Student: The target is a DP-EP family protein from Shewanella, with this sequence: MDTYTFDVKVIVDSNSVPVFNYYAPGSDKPLTSEERVVTITGPSIIFYKLIETEFSPAGLKFVGAGFKTPFDGVIENVYVSDNGDTLVLEDLCVDTGTSNFQLLLKTTENNLTLMSPDPQVINKKK

The starting minibinder is: RFRLNRDRVRSASIEFVPVDDPDYLELYLFLRDENGEMVFAIFVEGPRDEVLERAEEYARIALEER

Predicted starting complex, target first:
């Protein structure tokens, strides 16, 4: 069972548009869109950990994930930790395929904050 | 194959995303548990009639009982 972990920071720019940045754990160097892609060859768990900053919206929590390709057979389970700071995706790597999804969050003032679908998981045969 | 915590899903709702093209829709199909909490969502986009048909189909599959 492999694990993949990303730190996630969300800030709101001057146009009230949320901006998402992804990091390897403990790093302050934002990952490129290519570096955010997870390539899986066996059963894996993927963690997204929400890192609060002074520029983040108040009360920021994960609420779930939104899928563009819900029948791709890639992601098996989605759940959120009790305190809402960790989103967990379970990929059993039963079939090859690509999953396109978004991280879904809420804030104190807004029950749902939407994200673009650039996190991606690819199951490949070894 | 659709397995995304499906046994917890009890209801579905649709929220449209504003777009500038009246012939193009973007929406989230929110799938919720018995308490109304989100289990997961499906993002659907495309031409209007295709999006509505697909959202209805996804909701039916997600809420299908044994």
């Amino acid at each position: 069972m492999d694990t993949y972990t990303f730190d996630v920071k969300v800030i709101v720019d001057s146009n009230s548009v949320p901006v998402f940045n992804y990091y390897a754990p403990g790093s302050d160097k934002p990952l490129t869109s290519e570096e955010r892609v997870v390539t899986i060859t066996g059963p894996s768990i993927i963690f997204y950990k929400l890192i609060e900053t002074e520029f983040s919206p108040a009360g920021l929590k994960f609420v779930g994930a939104g899928f563009k390709t819900p029948f791709d057979g890639v992601i098996e389970n989605v759940y959120v930790s009790d305190n809402g700071d960790t989103l967990v995706l379970e990929d059993l790597c039963v079939d090859t395929g690509t999953s396109n999804f978004q991280l879904l969050l809420k804030t104190t003032e807004n029950n749902l904050t939407l994200m673009s679908p650039d996190p991606q998981v690819i199951n490949k045969k070894k | 194959r659709f397995r995304l915590n499906r046994d917890r899903v009890r209801s579905a709702s649709i929220e449209f995303v504003p777009v500038d093209d009246p012939d193009y829709l973007e929406l989230y199909l929110f799938l919720r548990d018995e308490n109304g909490e989100m289990v997961f969502a499906i993002f659907v986009e495309g031409p209007r009639d295709e999006v509505l048909e697909r959202a209805e189909e996804y909701a039916r599959i997600a809420l299908e009982e044994r």

Every structure and binding effect discussed here is predicted by computer, not measured.

How does the binder mutant R8→K/F40→L fare?

Tutor: The binder's loop residue R8 grazes target V78, and F40, in strand 3, rests against target F67. The mutant ranks lower, with no reliable bound structure. Leucine may cover F67 less well than a ring does, though either change could be responsible.

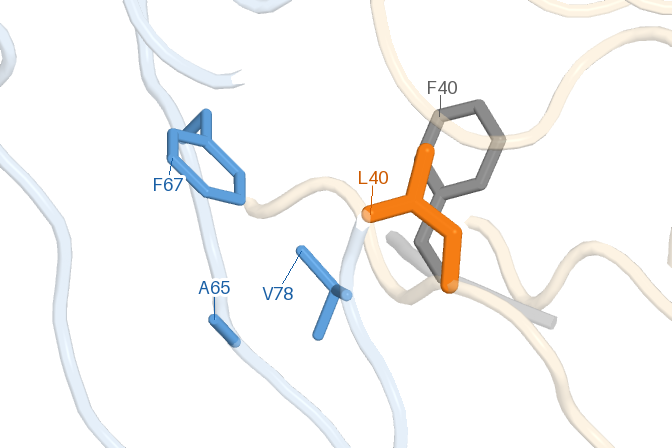
F40→L is shown near target A65, F67 and V78, with the old side chain gray, the new one orange and target residues blue. Dashes in these pictures mark polar contacts in a single prediction; some don't hold up in repeat predictions, and the text doesn't count them.

Student: What about F30→Y/A41→Y?

Tutor: F30, in strand 2, touches target L112, while A41, in strand 3, forms backbone hydrogen bonds with target A65 and F67. This pair ranks far lower and cannot be placed confidently. Tyrosine at 41 may be too bulky for the paired strands.

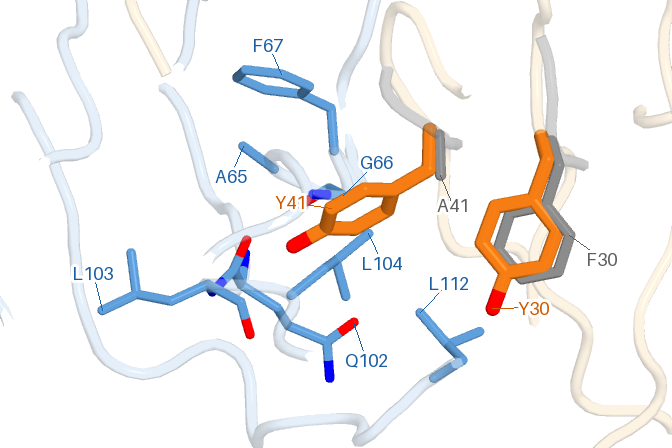
A41→Y/F30→Y is overlaid on the parent's pose, near target A65, F67, L104 and L112.

Student: And L31→F/E57→R?

Tutor: Neither L31 in strand 2 nor E57 in the helix steadily contacts the target. The ranking is about unchanged, so the parent sequence stays. Both replacements also lack steady contacts, which may explain the tolerance, although binder R8 gains a hydrogen bond to target V78's backbone.

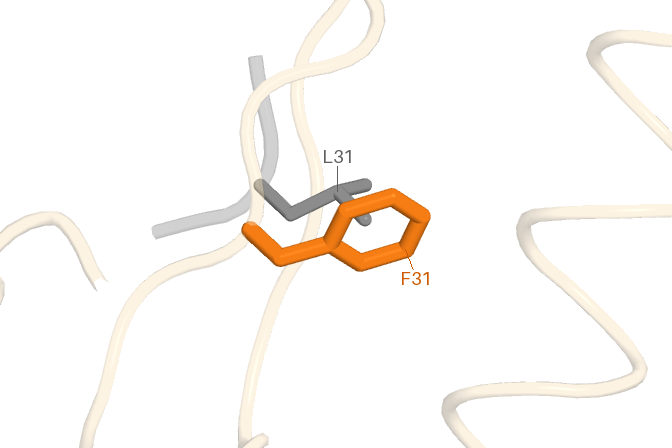
L31→F is shown with no target residue close enough to draw.

Student: What does R1→A/F43→S do?

Tutor: R1, in the N-terminal loop, makes a salt bridge with target D95. F43, in strand 3, pairs its backbone with target F67 and leans on K68. The mutant ranks lower, and its placement is uncertain. Losing either the charge or the nonpolar packing could account for that.

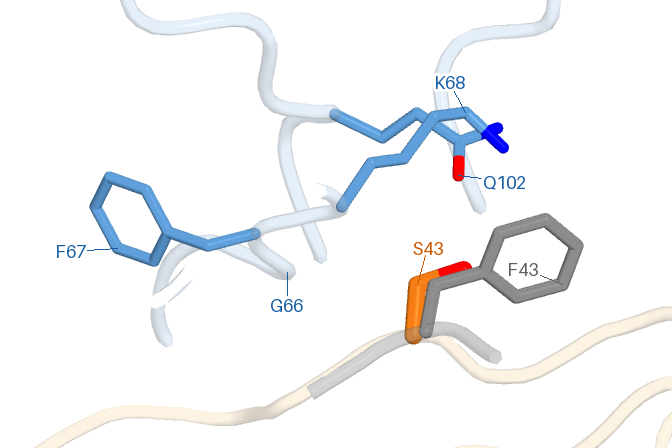
F43→S is shown beside target G66, F67, K68 and Q102.

Student: How about R1→Q/Y58→V?

Tutor: R1 has that bridge to target D95, and Y58, in the helix, lies against target P70 and F71. Again the rank is lower, without a dependable pose. Glutamine lacks the charge, and valine may be too short to reach those rings.

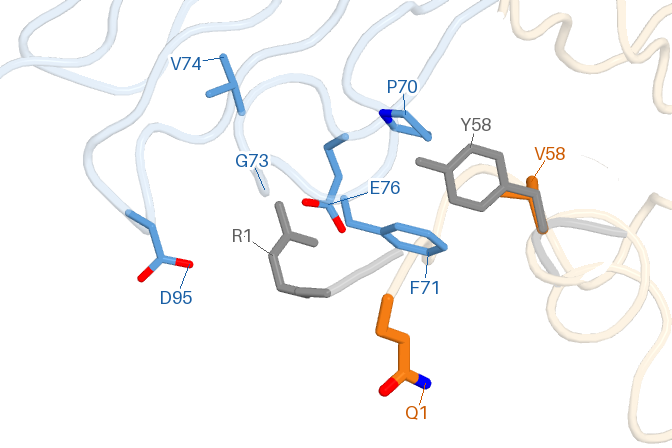
R1→Q/Y58→V is overlaid on the parent's pose, near target P70, F71 and D95.

Student: And I42→Y/Y58→K?

Tutor: I42, in strand 3, shares target P70 with Y58, which also meets target F71. This mutant ranks far lower, and no clear complex emerges. That nonpolar patch may be crowded by the new tyrosine or poorly matched by charged lysine.

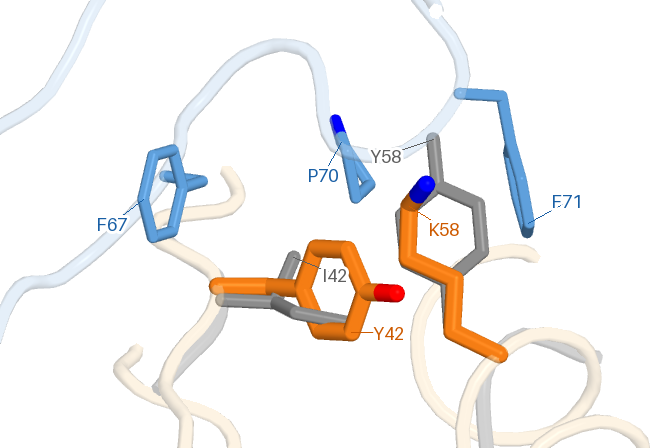
I42→Y/Y58→K is overlaid on the parent's pose, beside target F67, P70 and F71.

Student: What happens with E45→S/E56→D?

Tutor: E45, in strand 3, forms a salt bridge with target K68, while the helix's E56 has no steady partner. The rank holds about level, and the parent sequence stays. The bridge disappears, and binder N5 gains a hydrogen bond to target N77. The bridge therefore seems dispensable.

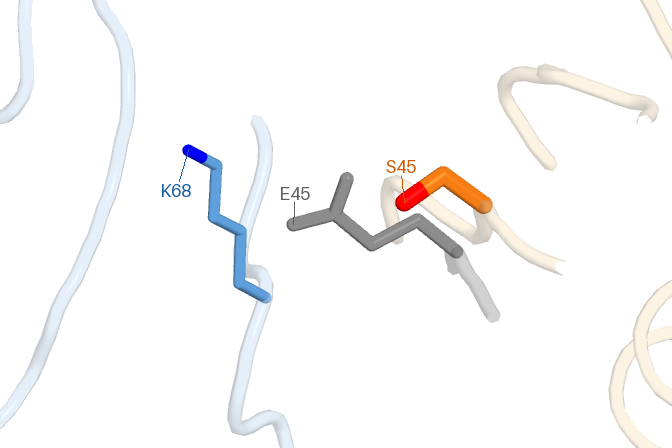
E45→S is shown beside target K68.

Student: And L25→A/V44→L?

Tutor: These sit in strands 2 and 3, neither in steady contact with the target. The pair ranks lower, with no trustworthy pose. Contacts don't explain this; perhaps the binder's own packing suffers.

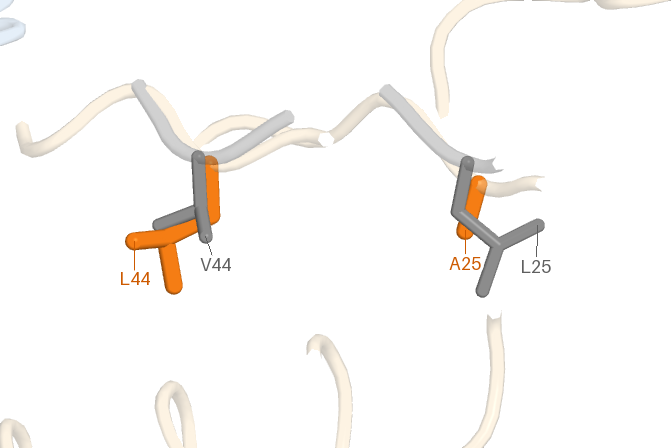
L25→A/V44→L is shown with no target residue near enough to draw.

Student: How does F2→L/Y28→L fare?

Tutor: F2, in the N-terminal loop, touches target P70 and F71. Y28, in strand 2, hydrogen-bonds to target Q102 and lies against it, L104 and L114. The mutant ranks far higher and becomes the parent sequence.

L2 has no steady contact, while L28 meets target L104, T113 and M115. Binder E15 now touches target T113 and hydrogen-bonds to its side chain and backbone, though binder N5 loses its bond to target V78. The smaller leucine at 28 may let the sheet settle against this stretch, but neither change is tested alone.

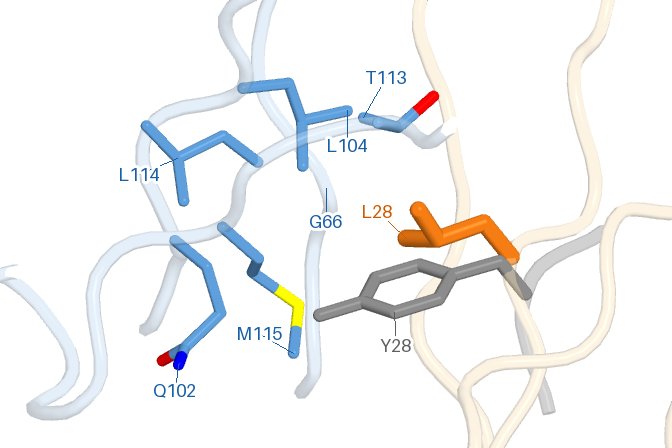
Y28→L is shown among target Q102, L104, T113, L114 and M115.

Student: What about N5→D/E15→K?

Tutor: Loop residue N5 now only brushes target E76 and N77, while E15, in strand 1, holds target T113. The result ranks far lower, with no settled pose. Lysine cannot accept hydrogen bonds as glutamate does, and aspartate may repel target E76.

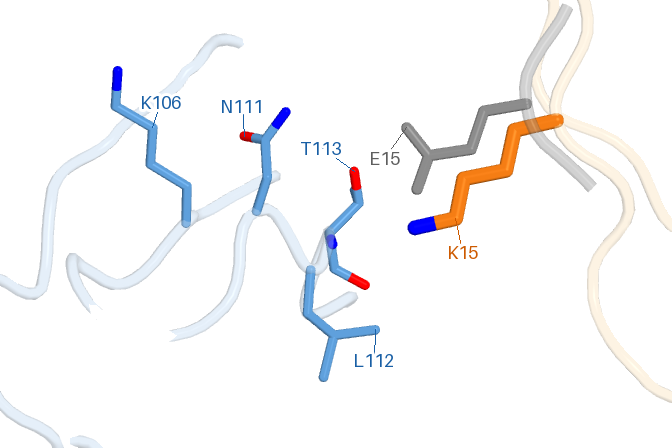
E15→K is shown near target K106, L112 and T113.

Student: And R3→E/Y58→T?

Tutor: Loop residue R3 grazes target E76, and Y58 rests on target P70. This ranks far lower too, and its position is unresolved. Plausible costs are a negative charge near E76 and less coverage of the proline.

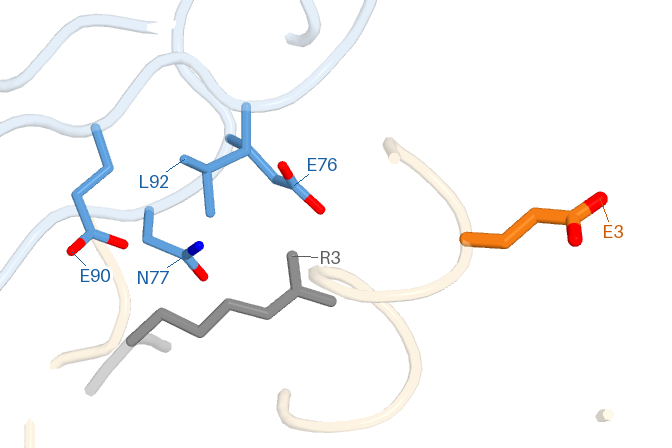
R3→E is overlaid on the parent's pose, near target E76, N77 and E90.

Student: What comes of R3→L/A41→M?

Tutor: R3 lightly contacts target E76, and A41 pairs with the backbone of target A65 and F67. The mutant ranks far lower and lacks a convincing pose. Both mutants that enlarge position 41 fare badly, suggesting little room there, though each carries another change.

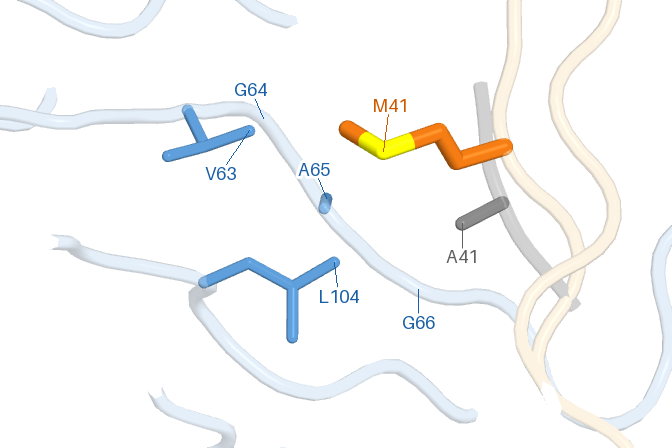
A41→M is shown beside target G64, A65, G66 and L104.

Student: How about N5→Q/F43→V?

Tutor: N5 skims target E76 and N77. F43 pairs with target F67 and now touches K68, Q102 and M115. This one ranks higher and is the new parent sequence.

Q5 hydrogen-bonds to target N77 and the backbones of E76 and V78. V43 keeps the strand pairing and nestles against target G66, F67 and K68. Elsewhere, binder E15 reaches target L112, and binder I61 leaves target F71. Valine's preference for strands may help, as may the added bonds.

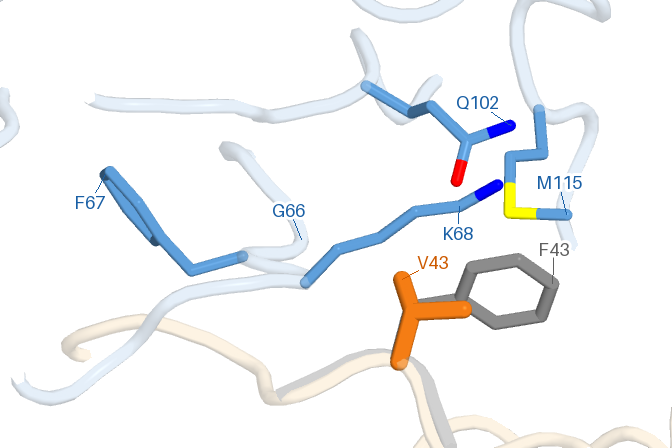
F43→V is shown with target G66, F67, K68, Q102 and M115.

Student: And M38→F/E53→R?

Tutor: M38, in a loop, lies against target V63 and L104; the helix's E53 has no steady contact. The mutant ranks lower. F38 meets target G64 and V78 instead, R53 stays unengaged, and binder L4 loses target F67. A rigid ring may fit this spot less well than flexible methionine.

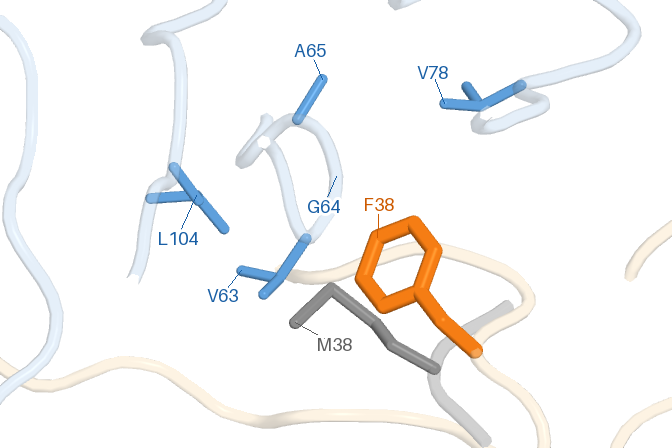
M38→F is shown near target V63, G64, V78 and L104.

Student: What does Q5→N/A62→V do?

Tutor: Q5 bonds with target E76, N77 and V78, while A62, in the helix, has no steady partner. The pair ranks higher and is carried forward as the parent sequence.

The restored N5 keeps the backbone bond to target E76 and still touches N77. Binder R1 and L4 gain backbone bonds to target F71 and I75, respectively. V62 makes no steady target contact but might help position the N-terminal loop from within the binder. Glutamine's extra bonds appear unnecessary.

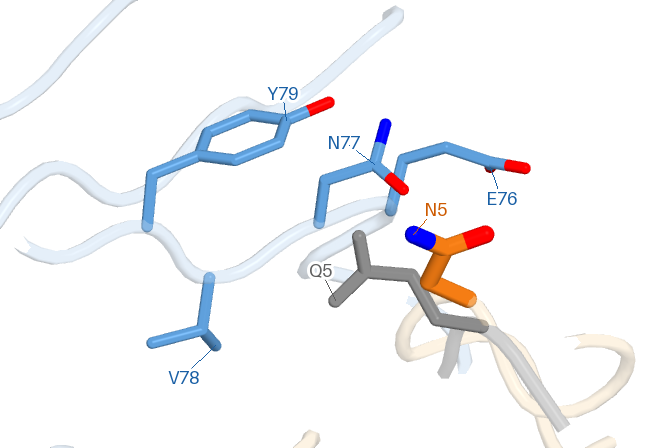
Q5→N is shown beside target E76, N77 and V78.

Student: And R1→D/L4→H?

Tutor: R1 bridges to target D95 and bonds with the backbones of F71 and G73. L4, in the same loop, sits against target F67, P70 and I75, with backbone bonds to I75 and E76. The mutant ranks far lower. D1's backbone bonds to target E76 instead, and H4 merely brushes that residue. The reversed charge and the lost hydrophobic anchor probably shift the loop.

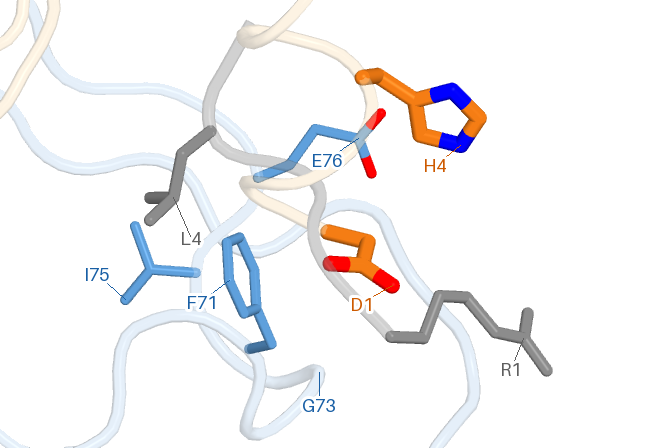
R1→D/L4→H is shown near target F71, G73, I75 and E76, with the old binder overlaid on the new pose.

Student: What about V43→W/I61→V?

Tutor: V43 contacts target G66, F67, K68 and M115, and the helix's I61 again touches target F71. The ranking is far lower. W43 keeps the backbone bond and meets target K68, Q102 and M115, but no longer packs against G66 or F67. V61 still reaches target F71. Tryptophan may be too large, though these modest differences don't fully explain the drop.

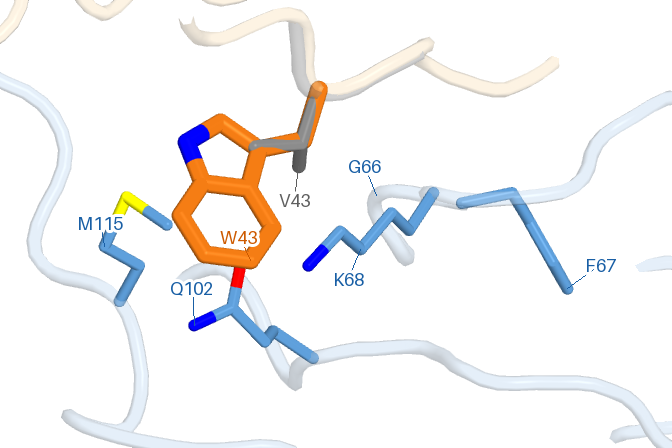
V43→W is shown among target G66, F67, K68, Q102 and M115.

Student: How does N5→A/E15→I fare?

Tutor: N5 bonds with target E76 and touches N77, while E15 touches target L112 and hydrogen-bonds to T113. This mutant ranks far lower. A5 keeps only the backbone bond, and I15 has no steady contact. As with lysine at 15, losing the T113 bonds is a likely cause, although both mutants also alter position 5.

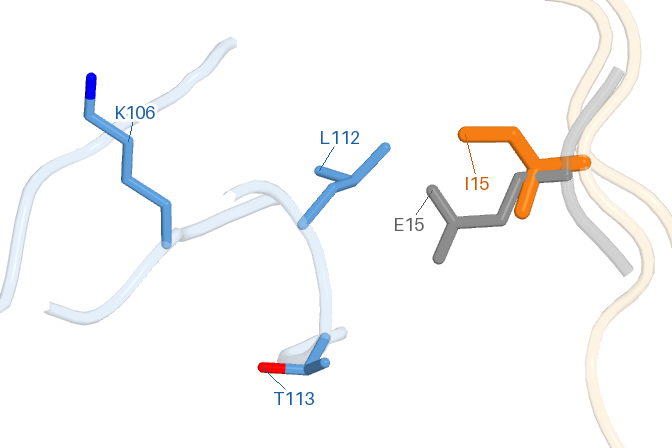
E15→I is shown near target K106, L112 and T113.

Student: Which design is best overall?

Tutor: The one carrying F2→L/Y28→L/F43→V/A62→V, which ranks far higher than the start and has a confidently predicted interface: RLRLNRDRVRSASIEFVPVDDPDYLELLLFLRDENGEMVFAIVVEGPRDEVLERAEEYARIVLEER

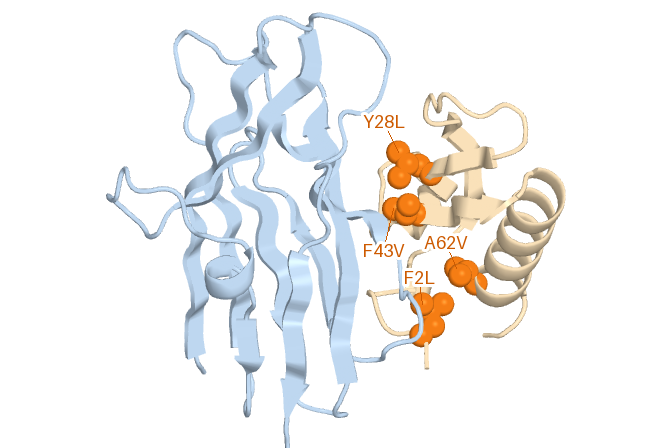
The whole final complex shows the target in pale blue and the binder in pale orange, with side chains that differ from the start as orange spheres.

Student: What does this target want from a binder?

Tutor: The predictions favor backbone pairing in two places: binder strand 3 along target A65 and F67, and the N-terminal loop along target F71 to E76. On the strand, they favor small A41 and compact V43. In the loop, they favor positive R1 and R3 near target D95 and E76, with nonpolar L4 as an anchor.

They also favor hydrophobic cover: binder F40, I42, Y58 and I61 over target F67, P70 and F71, and aliphatic L28 and flexible M38 against target L104. Binder E15 supplies hydrogen-bond acceptors for target T113, whereas the binder's E45 salt bridge looks optional.

Since the changes come in pairs, advice on single positions is inference. Still, predicted binding argues against bulk at binder position 41, tryptophan at 43, phenylalanine at 38, acidic residues at 1, 3 or 5, and giving up E15 or Y58.